The target is the UPF0102 protein LY60_00776 from Bacillota, and the binder is a nanobody whose residues are numbered sequentially along the chain.

Target: MDHKNKGYEYEKIAEKYLMENNFIVKHKNFLCRLGEIDIIAEKDGVTHFIEVKGRINTKNGYPREAVTPYKQRRIISAAKYYLMQIGRDDIFCQFDVVEIIKEENSINIVENAFWLSS

Starting nanobody: QVQLQESGGGLVQAGGSLRLSCAASGHTFSINNIGWFRQAPGKEREFVGAIIWKKGTTSYADSVKDRFTISRDNAKNTVYLEMNNLKPEDTAVYYCAALRDPLSPFDRAGGYDYWGQGTQVTVSS

The two are predicted to dock like this:
Amino acid sequence: MDHKNKGYEYEKIAEKYLMENNFIVKHKNFLCRLGEIDIIAEKDGVTHFIEVKGRINTKNGYPREAVTPYKQRRIISAAKYYLMQIGRDDIFCQFDVVEIIKEENSINIVENAFWLSS
Amino acid sequence: QVQLQESGGGLVQAGGSLRLSCAASGHTFSINNIGWFRQAPGKEREFVGAIIWKKGTTSYADSVKDRFTISRDNAKNTVYLEMNNLKPEDTAVYYCAALRDPLSPFDRAGGYDYWGQGTQVTVSS
Repeated sequence: MDHKNKGYEYEKIAEKYLMENNFIVKHKNFLCRLGEIDIIAEKDGVTHFIEVKGRINTKNGYPREAVTPYKQRRIISAAKYYLMQIGRDDIFCQFDVVEIIKEENSINIVENAFWLSS
Repeated sequence: QVQLQESGGGLVQAGGSLRLSCAASGHTFSINNIGWFRQAPGKEREFVGAIIWKKGTTSYADSVKDRFTISRDNAKNTVYLEMNNLKPEDTAVYYCAALRDPLSPFDRAGGYDYWGQGTQVTVSS
């Protein structure tokens, strides 16, 4: 399975969905040594760190169920780096998953799909 | 460490207004945001809204959006919750809380480090 080719397609779909829902996309494919974030977007004073997941259907579970603890830690690490890089700051943040299921023609944002565990 | 004290609770008629205060002391520099939560009898603590300590940006739960306003008095280290058009379902103990790490979930009680003692708000019909 060529996950990377479908990942690019899903990321384009997610970006369009976010813009249609009044998000301001700040970064795509934000990378640092410790991790990566598919999309960083802002809406209503909240910064959203977004993982994009797509599947053809739900036979193997929902896309949000595929964000492993390892992947979550990498996204959180990249978010820490992003905050440091922008000199920032006191902001509201959350970690979301944009779910895309092609056979259902569904696109949903799952807000607060994971967070920094103490 | 941060200490928080709520005040301003009481009994109010439906449709009325009330302003709560949350006074912060101690290491207030470390605060990312102040959140307001409420807990009705037999229910779990519910997010009401939050304000970024330094910048004043606010976020509200949908159930109170347009009726509640959070503000901060920069000189007094005090956050206010103005509640307008109150309804009986707003009856609860109201808590303020302080969150230090912006990557902790600001809209969930489990993300918060310091809590006040709470103040009772009762809205009669």

Both the structures and the changes in binding described here are computed, not measured: each variant is judged by how a structure prediction model rates its interface.

The first candidate makes two changes in CDR3, S104R and D107N. As for S104R with D107N, the binder is predicted to end up binding better, and the pair becomes the new baseline. S104 has no steady contact with the target, whereas R104 lightly touches the target's C93, L116 and S118. Position 107 hydrogen-bonds to the target's N112 both before and after. Nearby, L103 gains a backbone-to-backbone hydrogen bond with L116 but leaves A79. The longer arginine probably helps by reaching a surface that serine cannot, though the two changes are not separated.

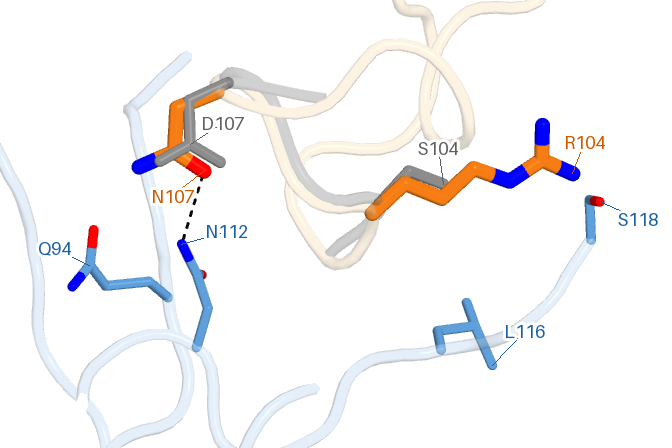
S104R and D107N, with the old side chains in gray, the new ones in orange and the target's Q94, N112, L116 and S118 in blue. Here and below, any dashes link polar atoms that lie close in one sampled model; only those that persist from model to model count as bonds in the text.

The next candidate combines N32G in CDR1 with F106W in CDR3. Introducing N32G and F106W into the binder is predicted to lower its affinity for the target, so the baseline stands. The side chain of N32 hydrogen-bonds to the backbone of the target's I91, and glycine has no side chain to do so. W106 still lies against V46 and F92, and it replaces F106's contact with C93 by a hydrogen bond to that residue's backbone. K54 also loses its salt bridge with D90, while T57 gains contact with F92. The lost polar contacts may outweigh what tryptophan keeps.

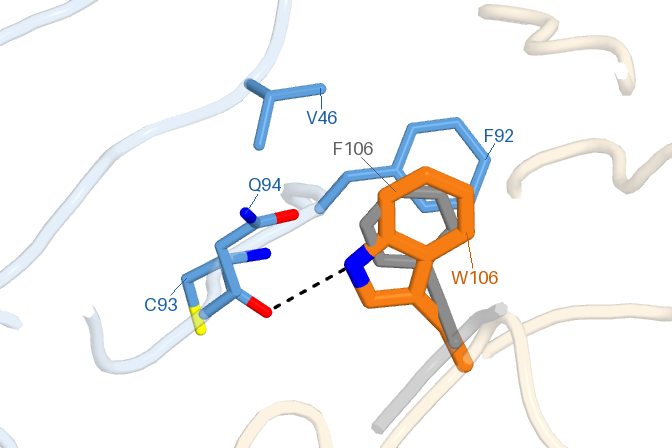
F106W beside the target's V46, F92, C93 and Q94.

Two CDR3 changes follow, F106I and R108S. Against the baseline, the F106I and R108S variant loses heavily on predicted affinity and is set aside. In the baseline, F106 rests against the target's V46, F92 and C93, and R108 against W115. With both replaced, the model cannot settle on where the binder sits, so no new contacts can be read. Isoleucine is nonpolar but lacks an aromatic ring, and serine is far shorter than arginine. Either loss could contribute.

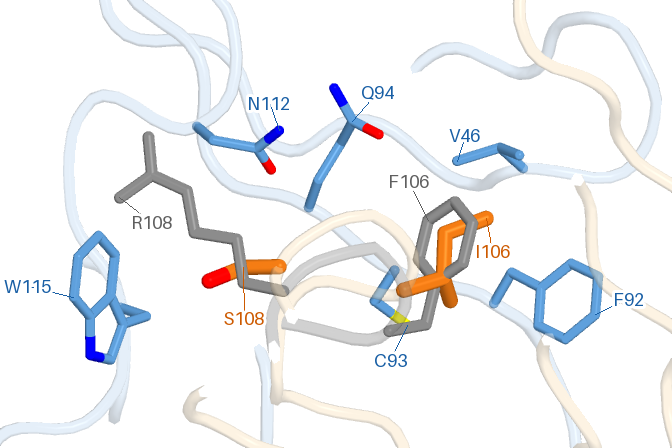
F106I and R108S beside the target's V46, F92, C93, Q94, N112 and W115.

G110E, also in CDR3, is tried alone. Regarding the target, the G110E variant is predicted to be a better binder than the baseline, and it takes over that role. G110 makes no steady contact, while E110 lightly touches the target's W115, and neighboring R108 gains contact with N112. A side chain where there was none plausibly adds some surface, but so light a touch may not be the whole explanation.

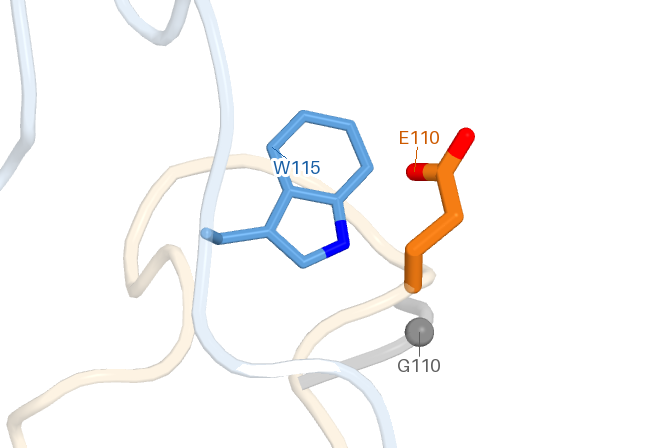
G110E beside the target's W115.

The next candidate carries P102E and F106K in CDR3. The P102E and F106K substitutions are predicted to reduce affinity for the target greatly, and neither is kept. P102 rests against the target's L83, and F106 against V46 and F92. After the changes, the binder has no reliably predicted position. Charged side chains are probably poor replacements for nonpolar ones facing L83, V46 and F92, though the pair does not show which change does more harm.

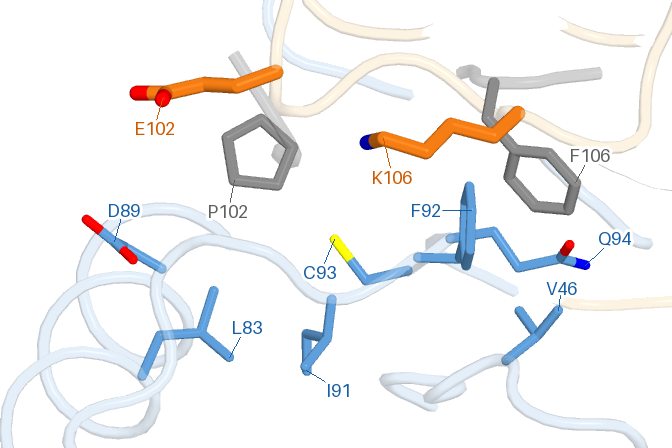
P102E and F106K beside the target's V46, L83, D89, I91, F92, C93 and Q94.

N32K returns to CDR1 as a single change. As for N32K, the binder is expected to end up binding about as well as before, and the baseline keeps N32. The asparagine's hydrogen bond to the backbone of the target's I91 disappears, and K32 forms a salt bridge with D89 instead. Lysine's positive charge suits that acidic residue, and the new contact seems roughly to repay the lost one.

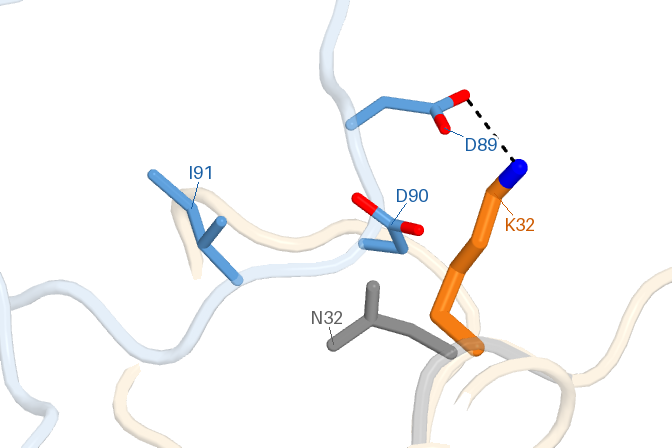
N32K beside the target's D89, D90 and I91.

Three CDR3 changes come together next: R100K, L103F and R108P. Introducing R100K, L103F and R108P into the binder is predicted to lower its affinity for the target sharply, and the baseline is unchanged. Position 100 has no steady contact either way. F103 still lies against K80, L83, F95 and L116 and adds A79, but the backbone hydrogen bond with L116 is gone. P108 only grazes N112, where R108 also covered W115. The hydrogen bonds from N32 to the backbone of I91 and from R104 to that of L116 are lost too, despite a new salt bridge between K65 and the target's D44. Phenylalanine's larger size may disturb the fit, but proline's loss of reach is an equally fair suspect.

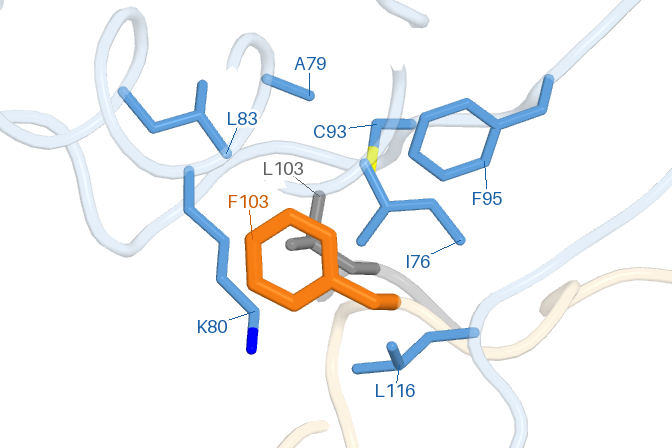
L103F beside the target's I76, A79, K80, L83, C93, F95 and L116.

The following candidate pairs N33Y in CDR1 with T57W in CDR2. Against the baseline, the N33Y and T57W variant loses on predicted affinity by a wide margin and is dropped. Y33 gains a hydrogen bond to the backbone of the target's I91 and lies against I91 and F92, where N33 met only F92. W57, however, touches F92 more lightly than T57 did. K55 gains a salt bridge with D90, but N32 loses its hydrogen bond to I91, and L103 its backbone bond with L116. Two much bulkier side chains may crowd the area around F92.

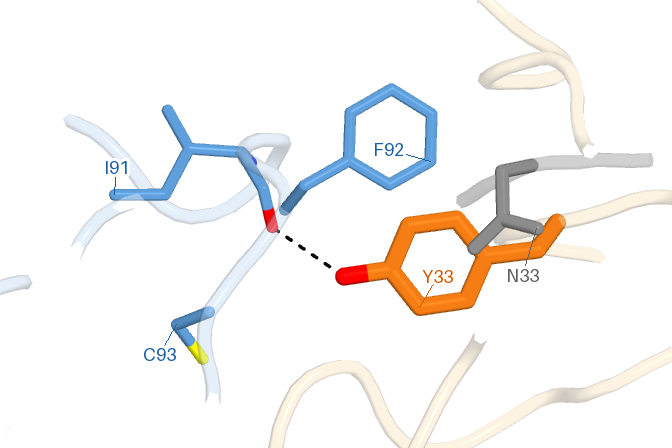
N33Y beside the target's I91, F92 and C93.

K55I changes a single residue in CDR2. Regarding the target, the K55I variant is predicted to be a far worse binder than the baseline, which stays in place. K55 lies against the target's D90, and I55 has no steady contact. The whole binder shifts, and the hydrogen bonds from N32 to I91 and from L103 to L116 go with it. Isoleucine carries no charge to complement acidic D90, which is the likeliest reason.

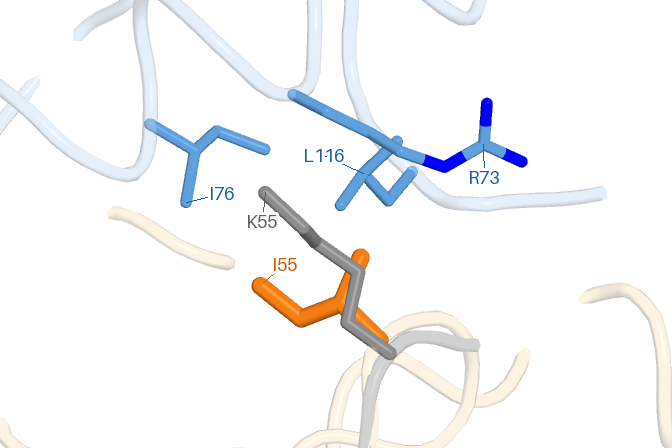
K55I, with the old binder laid onto the new pose, beside the target's R73, I76 and L116.

Another candidate joins I52Y in CDR2 to P102L and P105I in CDR3. The I52Y, P102L and P105I substitutions are predicted to reduce affinity for the target greatly, and none is carried forward. Yet most of the direct contacts survive or grow. Y52 adds D89 and a hydrogen bond to the backbone of I91, L102 stays against L83, and I105 keeps W115 and adds N112. L103 and F106 both gain C93. Against this, N32 loses its hydrogen bond to I91, L103 its backbone bond with L116, and R108 its contact with N112. These losses may matter, but the contacts do not fully explain so large a drop.

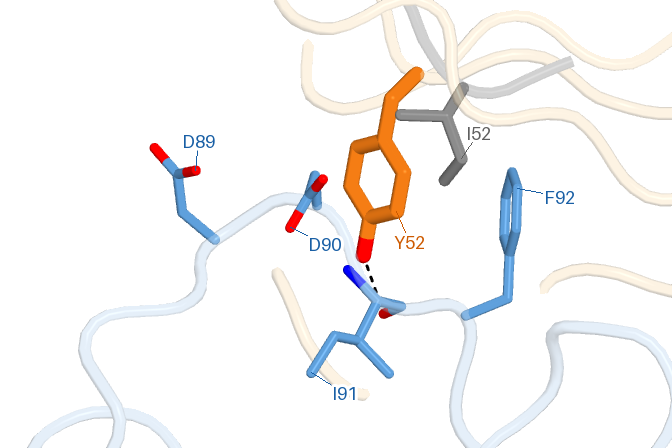
I52Y beside the target's D89, D90, I91 and F92.

I52R in CDR2 is next combined with L103R and R104K in CDR3. As for I52R, L103R and R104K together, the binder is predicted to end up binding far worse, so the baseline holds. R52 hydrogen-bonds to the backbone of I91 and keeps F92 but leaves D90. R103 gives up K80, L83 and F95, as well as its backbone bond with L116, for contacts with L116 and S118. K104 loses R104's contacts with L116 altogether. The pose shifts, and a new salt bridge between K65 and D44 does not rescue it. A charged residue probably suits poorly the largely nonpolar surface that L103 covers.

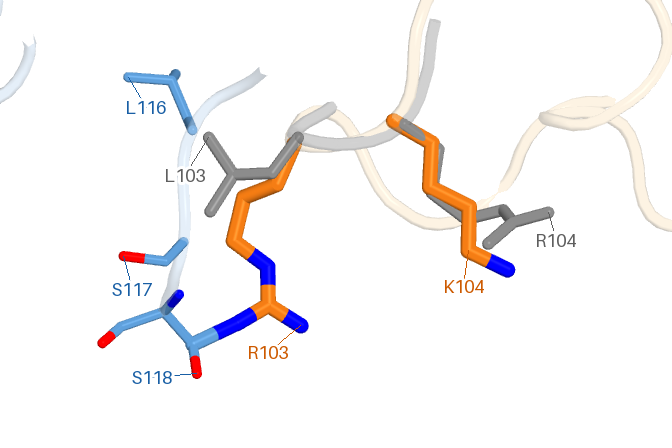
L103R and R104K, with the old binder laid onto the new pose, beside the target's L116, S117 and S118.

Three more CDR3 changes are R104S, N107D and E110D. Introducing R104S, N107D and E110D into the binder is predicted to lower its affinity for the target by a large margin, and all three are rejected. S104 only brushes L116, without the hydrogen bond R104 makes to its backbone. D107 keeps its hydrogen bond to N112, while D110 no longer reaches W115. L103 also loses its backbone bond with L116, though it gains A79 and C93. The shorter side chains at 104 and 110 plausibly reach too little of the target.

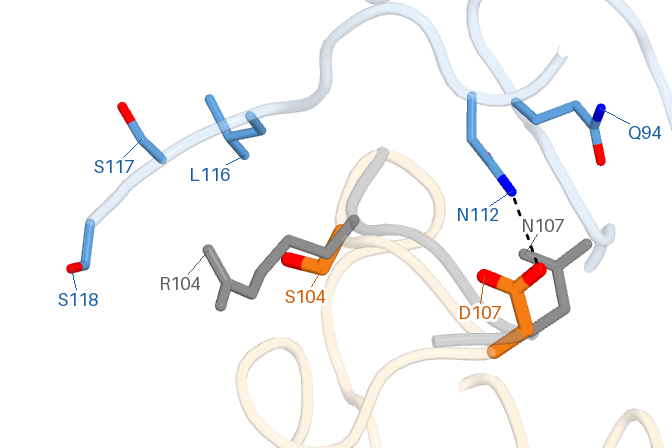
R104S and N107D beside the target's Q94, N112, L116, S117 and S118.

N32K now reappears alongside D101S and N107S in CDR3. Against the baseline, the N32K, D101S and N107S variant wins on predicted affinity, and all three changes enter the new baseline. K32 again exchanges the hydrogen bond to I91 for a salt bridge with D89. S101 grazes L116 just as D101 did, S107 keeps the hydrogen bond to N112, and F106 gains C93. Since N32K alone is neutral, the gain probably rests on the other two changes or on the combination. The contacts, little altered, do not say which.

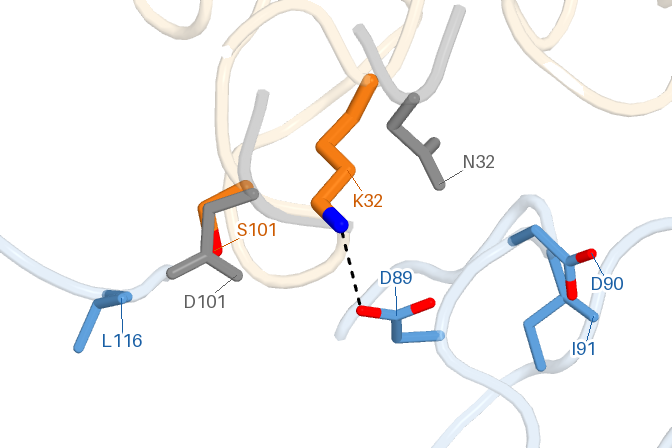
N32K and D101S beside the target's D89, D90, I91 and L116.

P102K and F106V are tried together in CDR3. Regarding the target, the P102K and F106V variant is predicted to be a far worse binder than the baseline and is not kept. P102 rests against L83 and D89, and F106 against V46, F92 and C93. With the changes, the binder's placement becomes unreliable. Lysine could in principle suit D89, but not nonpolar L83, and valine is smaller than phenylalanine and has no ring.

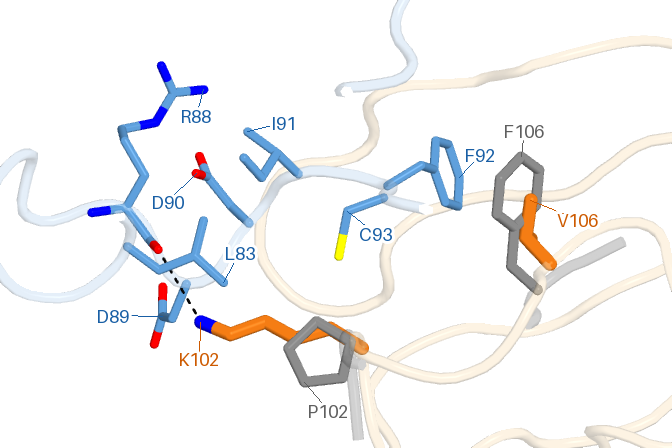
P102K and F106V beside the target's L83, R88, D89, D90, I91, F92 and C93.

The next candidate pairs N33A in CDR1 with E110G in CDR3. The N33A and E110G substitutions are predicted to reduce affinity for the target, and the baseline remains. A33 touches F92 as lightly as N33 does. G110 loses E110's contact with W115, while R104 no longer lies against L116, nor R108 against W115. Losing the glutamate side chain is the likelier cause, given that G110E helps when made alone.

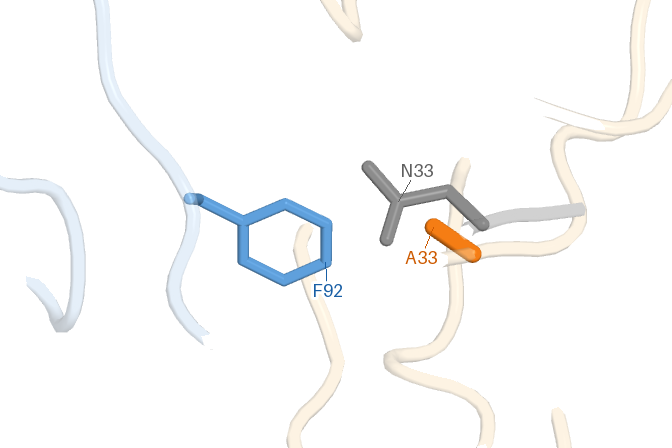
N33A beside the target's F92.

N33D in CDR1, A50V in CDR2 and R108E in CDR3 form another candidate. As for N33D, A50V and R108E together, the binder is predicted to end up binding far worse, and the baseline is retained. N33 and A50 both meet F92, and R108 rests against N112 and W115. None of these contacts can be followed afterward, because the binder has no dependable pose. Placing a charge beside nonpolar F92 and reversing the one at 108 are both plausible faults.

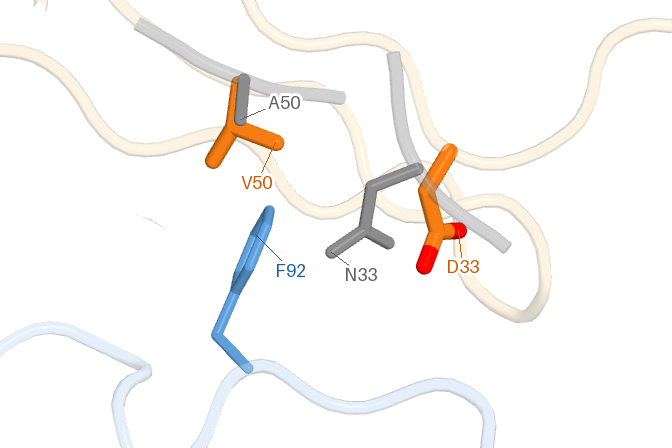
N33D and A50V, with the variant laid onto the earlier design's pose, beside the target's F92.

The best design is therefore the baseline carrying N32K, D101S, S104R, D107S and G110E. It is predicted to bind far better than the starting nanobody.

Final nanobody: QVQLQESGGGLVQAGGSLRLSCAASGHTFSIKNIGWFRQAPGKEREFVGAIIWKKGTTSYADSVKDRFTISRDNAKNTVYLEMNNLKPEDTAVYYCAALRSPLRPFSRAEGYDYWGQGTQVTVSS

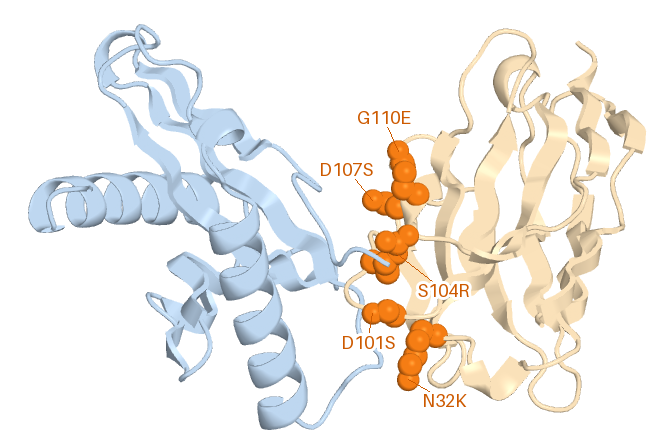
The whole final complex, with the target in pale blue, the binder in pale orange and the side chains that differ from the start as orange spheres.

The predictions favor a binder that fills this target's nonpolar surface while answering its acidic edge. F106 is central, lying against V46, F92 and C93. An aromatic ring seems to suit it: tryptophan at least keeps a readable pose, whereas isoleucine, lysine and valine do not, though each came with another change. L103 covers K80, L83, F95 and L116 and is best left as leucine, since phenylalanine and arginine both appear in much weaker combinations. P102 and P105 add nonpolar contacts with L83 and W115, and no replacement tried there is favored.

Near D89 and D90, positive charge is the theme. K55 has the clearest support, because its loss alone is costly, while lysine at 32 is about as good as asparagine. Around F92, it seems wise to keep N33, A50 and T57 modest in size, and I52 as it is, although none of these was tested alone.

Toward N112 and W115, a long arginine at 108 looks useful, as serine, proline and glutamate all feature in large losses. Arginine at 104 and glutamate at 110 are favored over shorter side chains, and only the glutamate is supported by a change made alone. At 107, aspartate, asparagine and serine all keep the hydrogen bond to N112, so that contact alone does not separate them. The main things to avoid are charge against the nonpolar surface, lost reach at the edges and added bulk around F92.